Side chains at the interface of a minibinder and a phage protein

The surface this binder covers is a stretch of largely hydrophobic helix faces beside an exposed β-strand edge. It belongs to an HK97 gp10 family phage protein from Rhodovulum, and the sequence shown may be one domain of that protein.

Target sequence: MKVELRRFEALQDMLRDLLADGEDALRETARELAEDTAEIARREMKAAAGSAPAGSYPHQQSGRLAESVTATHEPRQSRVGSDEIHGYHLEFGTESMEARPWLVPSFEEATAKAEQTLAAKLQEKIG

Starting binder, 65 residues: SKERIELIEEAIEQREKQIEESGEKVPPFPFYTKKNIWEFPTGKNNVLQFVIDVLKEDLKKLKSQ

The predicted pose of the binder on its target:
């Protein structure tokens, strides 16, 4: 027998513990991703200059799109975005308007932070 | 060591079996919907897949030593 029974059982115990705690870690990371994406999107759209080049965050002073950005959290999923139709048109552009994405770049900034956070949380569980 | 590699390979295989036996897909993490929404699934199969990915990375490092 090439693998000791005691060593195999110890590895399985470690993986069971990691899986039990890993759901909480992933859930917290997803929550932070969704909340950070919403915060970055709201902040950047309120700060955007009307003279900024195409592809920059849309200049949005009304607050309607920025305040419509919602992060929601369910046990098996977090979500972030907006149902406002003009947010969709700004993100992708139209035949007459070049895109000024606001959700995708906010998500990209949030994920740069979150990769380190998730790795650290799971490393804490492993010991 | 070769023994450690075999233990990691077995752990990966068992986690892959758990996903398969669940009968559920692993939803993409993250997922951008056409309704201008990002989704971040956090179910057990997403945790299992993340563990598999970490173990596969550890396996690469061990095999390169």
């Amino acid at each position: 027998m090439k693998v000791e029974l005691r060593r195999f059982e110890a590895l399985q115990d470690m993986l069971r513990d990691l899986l039990a705690d890993g759901e909480d870690a992933l859930r917290e990371t997803a929550r932070e991703l969704a909340e950070d994406t919403a915060e970055i999107a709201r902040r950047e759209m309120k700060a955007a200059a009307g003279s900024a080049p195409a592809g920059s965050y849309p200049h949005q002073q009304s607050g309607r799109l920025a305040e419509s950005v919602t992060a929601t959290h369910e046990p098996r999923q977090s979500r972030v975005g907006s149902d406002e139709i003009h947010g969709y048109h700004l993100e992708f552009g139209t035949e007459s308007m070049e895109a000024r994405p606001w959700l995708v770049p906010s998500f990209e900034e949030a994920t740069a932070k979150a990769e380190q956070t998730l790795a650290a949380k799971l490393q804490e569980k492993i010991g | 060591s070769k023994e450690r590699i075999e233990l990691i390979e077995e752990a990966i295989e068992q986690r892959e079996k758990q996903i398969e036996e669940s009968g559920e897909k692993v939803p993409p993490f993250p997922f951008y919907t056409k309704k201008n929404i990002w989704e971040f699934p956090t179910g057990k199969n997403n945790v299992l897949q993340f563990v598999i990915d970490v173990l596969k990375e550890d396996l690469k490092k061990l095999k390169s030593q």

Nothing here has been assayed; the structures and all effects on binding are a model's predictions.

At the start, the binder's second strand pairs with the target's strand edge, while its two helices lie against the target's helices. Each step mutates the baseline, meaning the best design so far, and is compared with it.

What does V47W, in the binder's second helix, do? Predicted affinity decreases, and valine stays. V47 sits against target L19, G22 and E23, but the tryptophan variant cannot be placed reliably, so its contacts are unknown. The broad, rigid indole may be hard to fit against this part of the target helix.

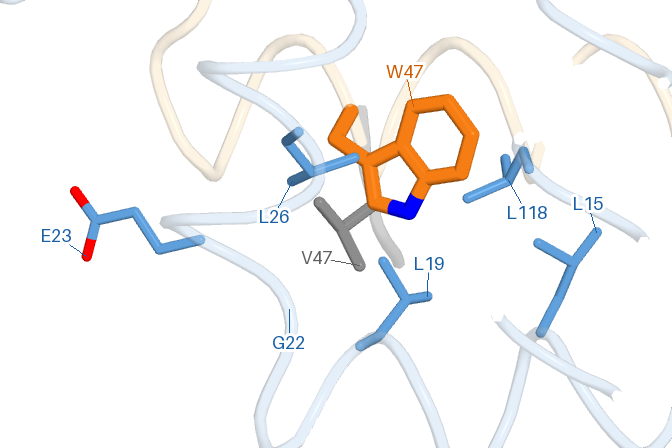
V47W is shown with the old side chain in gray, the new one in orange and target residues, including L19, G22 and E23, in blue. Throughout, dashed lines are the polar contacts of just the one model drawn; the discussion ignores those that don't recur across predictions.

How do K44E and N46L, at the start of the same helix, fare together? The pair decreases predicted affinity and is dropped. Binder K44 only grazes target E23, as binder N46 does target L26, and the variant's position on the target is uncertain. A glutamate near E23 could be repelled, but the effects of the two mutations cannot be separated.

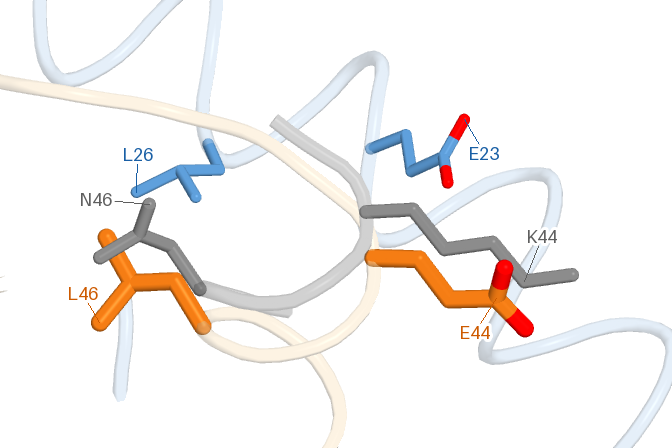
K44E and N46L appear beside target E23 and L26.

What follows from combining K34I, in a binder loop, with E39L, in the second strand? Predicted affinity decreases sharply, so the baseline stands. Beforehand, binder K34 lightly touches target Y88, while binder E39 lies against target Q77 and forms a salt bridge with R79. No dependable arrangement emerges for the variant. Both mutations replace a charge with a hydrophobic group, and either or both could be responsible.

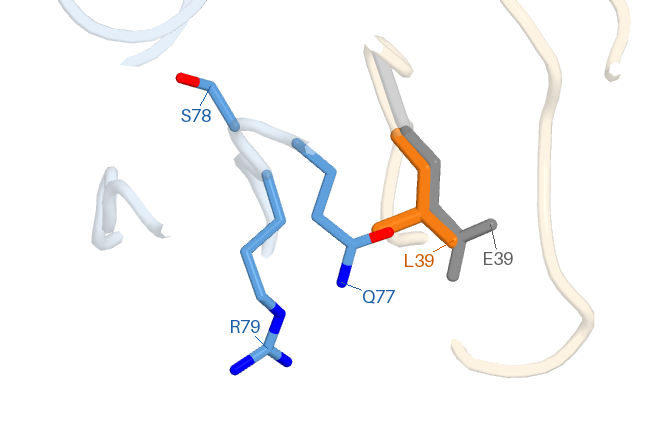
E39L is shown with target Q77, S78 and R79.

Does the charge reversal E10R, in the binder's first helix, make a difference? Predicted affinity is about the same, and E10 is retained. The glutamate rests on target F8, which the arginine hardly reaches. Elsewhere, binder F50 gains contact with target L26, and binder V54 with target L122 and I126, so small gains and losses may cancel.

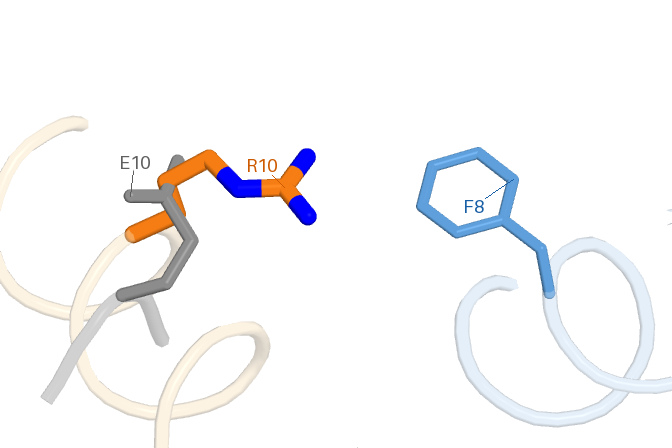
E10R is drawn next to target F8.

What is the effect of W38I, in the binder's second strand? Predicted affinity increases, and this variant becomes the baseline. Like tryptophan, isoleucine makes a backbone hydrogen bond with target V80 and touches L103 and F107, although it no longer packs against V80. Binder Y32 gains contact with target L103, while binder L7 and I37 lose some packing. A β-branched residue favors strand geometry, so isoleucine may support the pairing while still covering the hydrophobic patch.

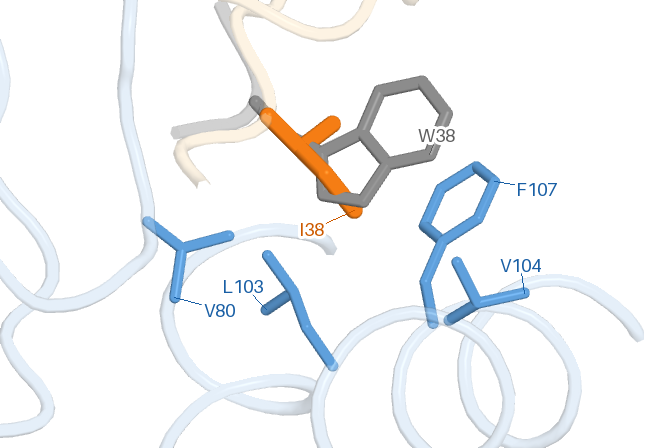
W38I is shown among target V80, L103, V104 and F107.

With I38 in place, how does V47Y compare? It leaves predicted affinity essentially unchanged and is not adopted. In this baseline, valine touches target G22, E23 and L26, whereas tyrosine touches L19, G22 and E23. The position therefore tolerates an aromatic ring, which suggests that tryptophan's difficulty lies in its particular size or shape.

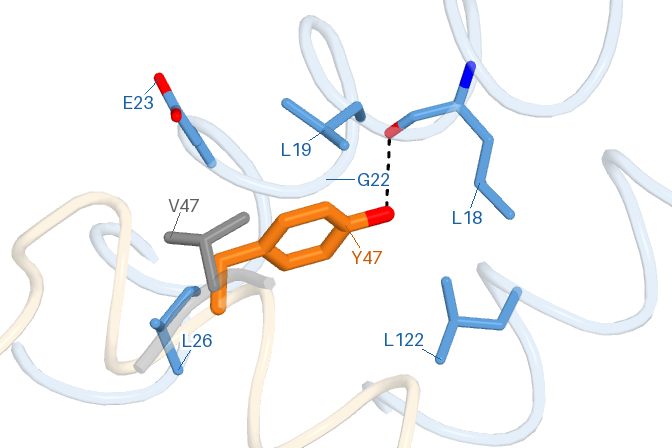
V47Y appears with nearby target residues, including L19, G22, E23 and L26.

What happens with R4Q, near the beginning of the binder's first helix? There is a decrease in predicted affinity, so arginine stays. Neither residue holds a consistent contact with the target in this comparison. Binder Y32 loses target L103, while binder L7 and L55 gain target F8 and L15, respectively. These shifts do not clearly explain the result.

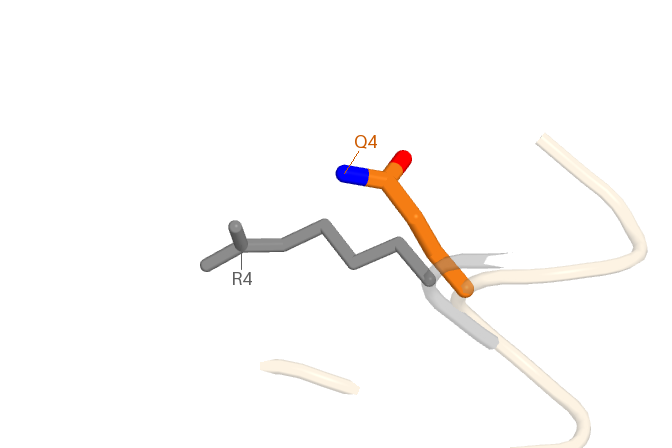
R4Q is shown with the old binder laid onto the new pose and no target residue close enough to draw.

How does the binder respond to E39A in its second strand? Predicted affinity holds roughly level, and the baseline is kept. Alanine still touches target Q77 but gives up the packing and salt bridge with R79, while binder I37 gains target G81. The salt bridge seems dispensable, so its loss alone is unlikely to explain the result of K34I with E39L.

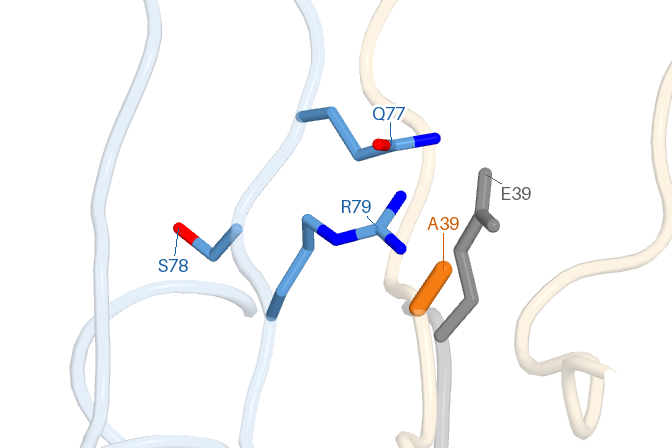
E39A is drawn beside target Q77, S78 and R79.

What about F40T, one position along? This brings a large decrease in predicted affinity and is discarded. Binder F40 nestles among target A30, L33, A34, S78, V80 and F107, and its backbone hydrogen-bonds to S78. The model cannot settle on a placement for the variant. Threonine is probably too small and polar to fill this pocket.

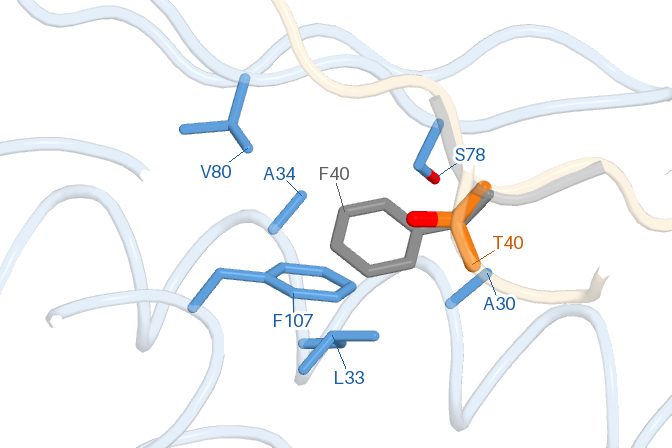
F40T is shown with target A30, L33, A34, S78, V80 and F107.

What do R15L and D58L, one in each binder helix, do together? Predicted affinity increases greatly, and both enter the baseline. Neither original residue has a lasting target contact. The binder's new L15 lies against the target's L15 and L19, while binder L58 just brushes target Q123 and I126. In addition, binder E10 gains a salt bridge with target R7, and binder Q14 hydrogen-bonds to target Q12 and touches target L15. Leucine meeting leucines plausibly seats the first helix better, although neither mutation is tested alone.

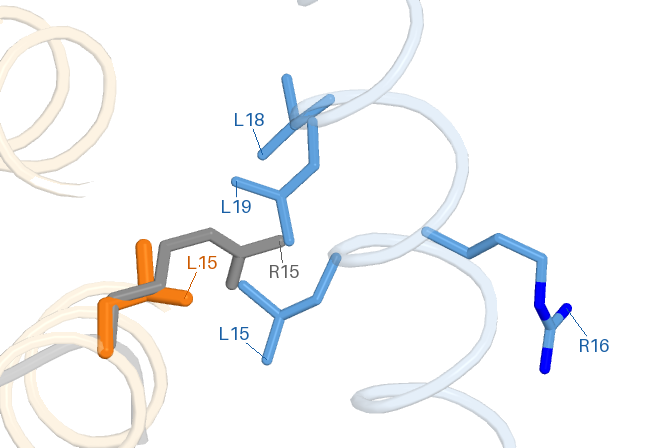
Binder R15L appears with target L15, R16, L18 and L19.

How does the baseline take Q14G, in the first helix, together with Y32W, in the first strand? Predicted affinity decreases, and neither is kept. Glycine loses the glutamine's hydrogen bond to target Q12 and its contact with target L15. Tryptophan keeps the tyrosine's contact with target V104 and adds L103. The lost contacts and glycine's low helix propensity offer a possible explanation, but the tryptophan could also contribute.

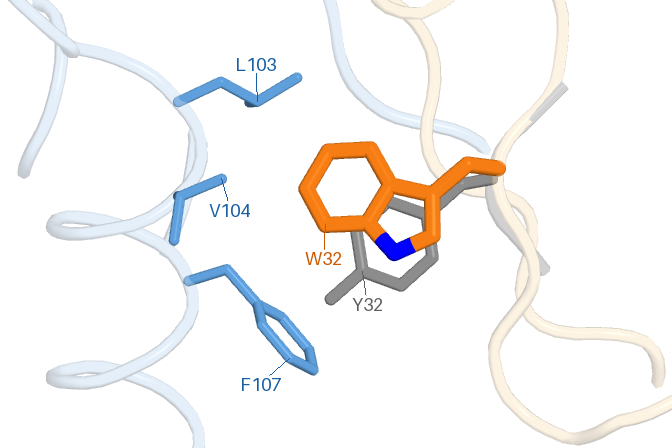
Y32W is shown near target L103, V104 and F107.

What results from N36L, in the second strand, paired with T42E, in the following loop? A steep decrease in predicted affinity rules the pair out. Binder N36 touches target Y88 and W102 and hydrogen-bonds to the backbones of S82 and E84. Leucine loses those bonds while adding contact with target E91, F92 and L103. Binder T42 hydrogen-bonds to the backbone of target P75, R76 and Q77, whereas glutamate bonds only to R76. Both sites lose polar interactions, so either might account for the cost.

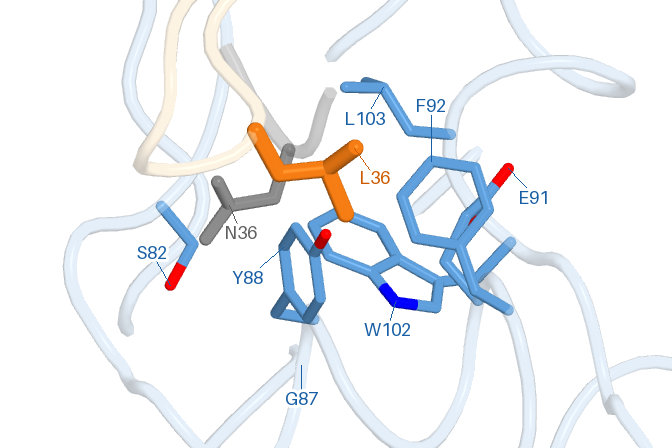
N36L is drawn among target residues including S82, Y88, F92 and W102.

Does V54F, in the binder's second helix, change anything? Predicted affinity barely moves, and valine remains. V54 touches target L122, and phenylalanine extends that contact to Q123 and I126. There appears to be room for the ring, but covering more surface brings no clear benefit here.

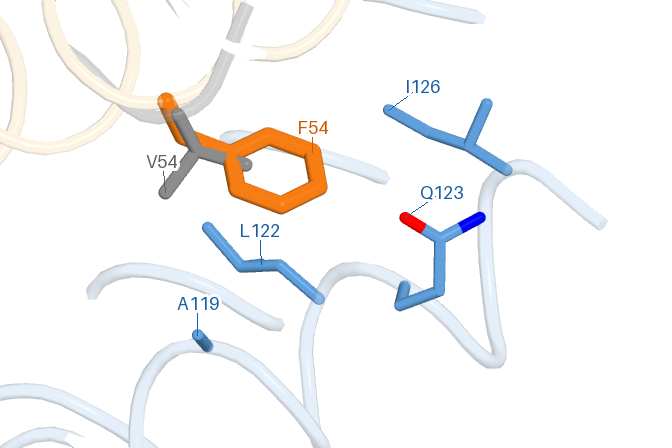
V54F appears beside target A119, L122, Q123 and I126.

How does F40T fare now that the binder carries L15 and L58? Predicted affinity decreases, and F40 stays. This time the variant can be placed: threonine preserves the backbone hydrogen bond with target S78, but its packing shrinks to A30 alone. This supports the inference that strand pairing cannot substitute for a filled pocket.

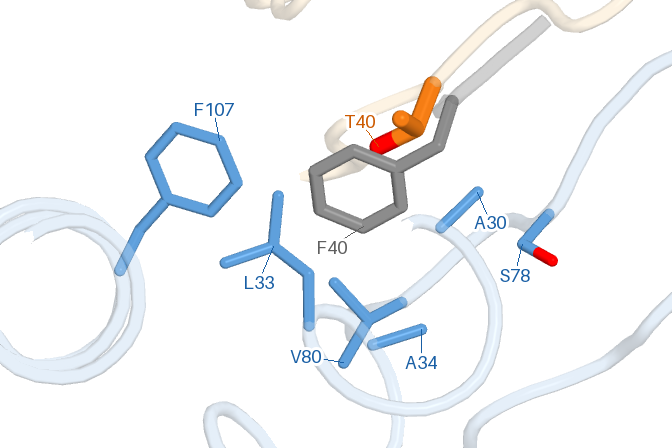
F40T is shown amid target residues including A30, L33, V80 and F107.

What is the outcome of L48R, in the binder's second helix? It increases predicted affinity and joins the baseline. Leucine rests against target L19, which arginine only skims, and neighboring binder V47 gains contact with target G22. The contacts do not readily account for the gain. One possibility is that this position lies at the rim of the interface, where a long, charged side chain can stay hydrated.

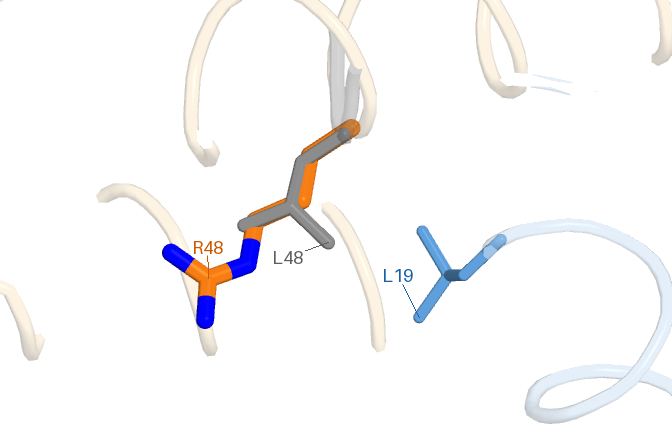
L48R is drawn next to target L19.

What does N36L do on its own? Predicted affinity decreases sharply, so asparagine is retained. In this baseline, N36 touches target Y88 and W102. Leucine adds E91, F92 and L103 and makes a backbone hydrogen bond with S82, while binder T42 loses its bond to the backbone of target Q77. N36L is thus costly even without T42E, despite its wider contacts. Asparagine's compact, polar amide may suit this site better, though the contacts leave the cause open.

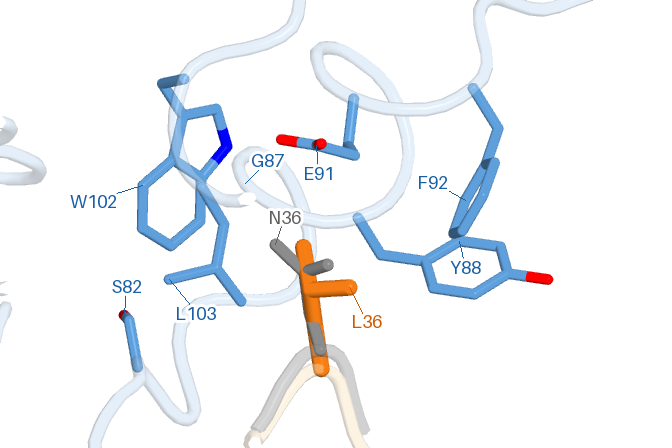
N36L is shown with target residues including Y88, E91, F92, W102 and L103.

How does E57Q, in the binder's second helix, affect the design? Predicted affinity stays about where it is, and the mutation is not carried forward. Neither side chain engages the target consistently, so this charge probably matters little at the interface. Binder E39 gains packing and a hydrogen bond with target Q77, without evident benefit.

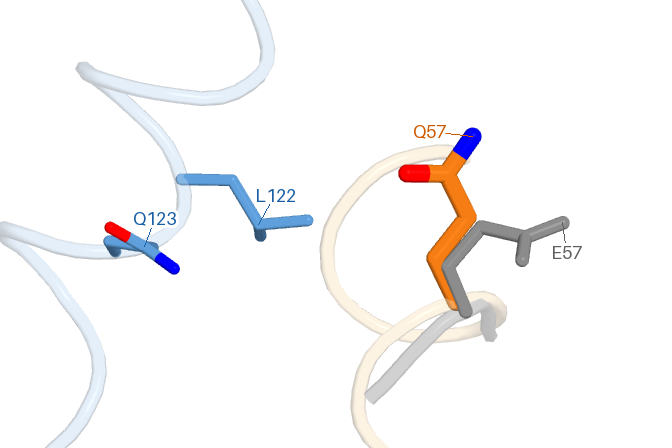
E57Q appears with target L122 and Q123.

The best design overall carries R15L, W38I, L48R and D58L. Its predicted affinity is far higher than that of the start, and its interface is modelled with confidence.

Its sequence: SKERIELIEEAIEQLEKQIEESGEKVPPFPFYTKKNIIEFPTGKNNVRQFVIDVLKELLKKLKSQ

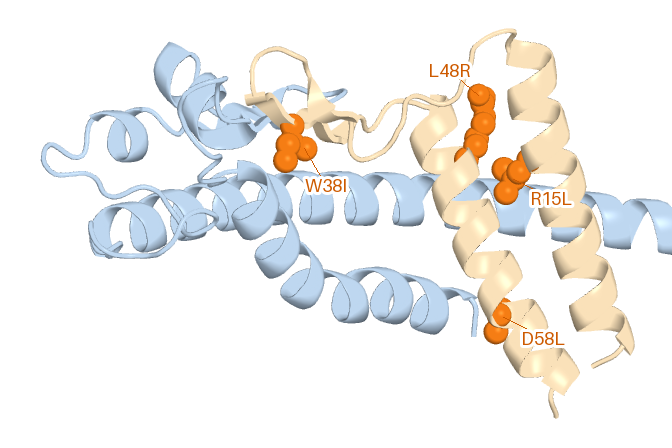
The whole final complex is shown with the target in pale blue, the binder in pale orange and the side chains that differ from the start as orange spheres.

For this target, the predictions favor a binder strand that pairs with target S78 and V80 and places hydrophobic side chains alongside them. Binder position 40 is best served by phenylalanine, filling the pocket around target L33 and F107, and position 38 does better with isoleucine than tryptophan. On either side, the favored design keeps asparagine at 36, against target Y88 and W102, and threonine at 42, hydrogen-bonded to the target backbone from P75 to Q77, although T42 is never varied alone.

On the binder's helices, the predictions favor leucines at 15 and 58 as a pair, facing target L15 and L19 and target I126, respectively. Binder V47, F50, V51, V54 and L55 continue the hydrophobic cover, while R4, E10 and Q14 supply polar contacts, and arginine is preferred to leucine at 48. The substitutions to avoid are threonine at 40, leucine at 36, tryptophan at 47 and glutamine at 4, along with the pairs K34I with E39L, K44E with N46L, and Q14G with Y32W. Extra hydrophobic contact alone is a poor guide, since it brings no predicted gain at binder position 54 and accompanies a large predicted loss at 36.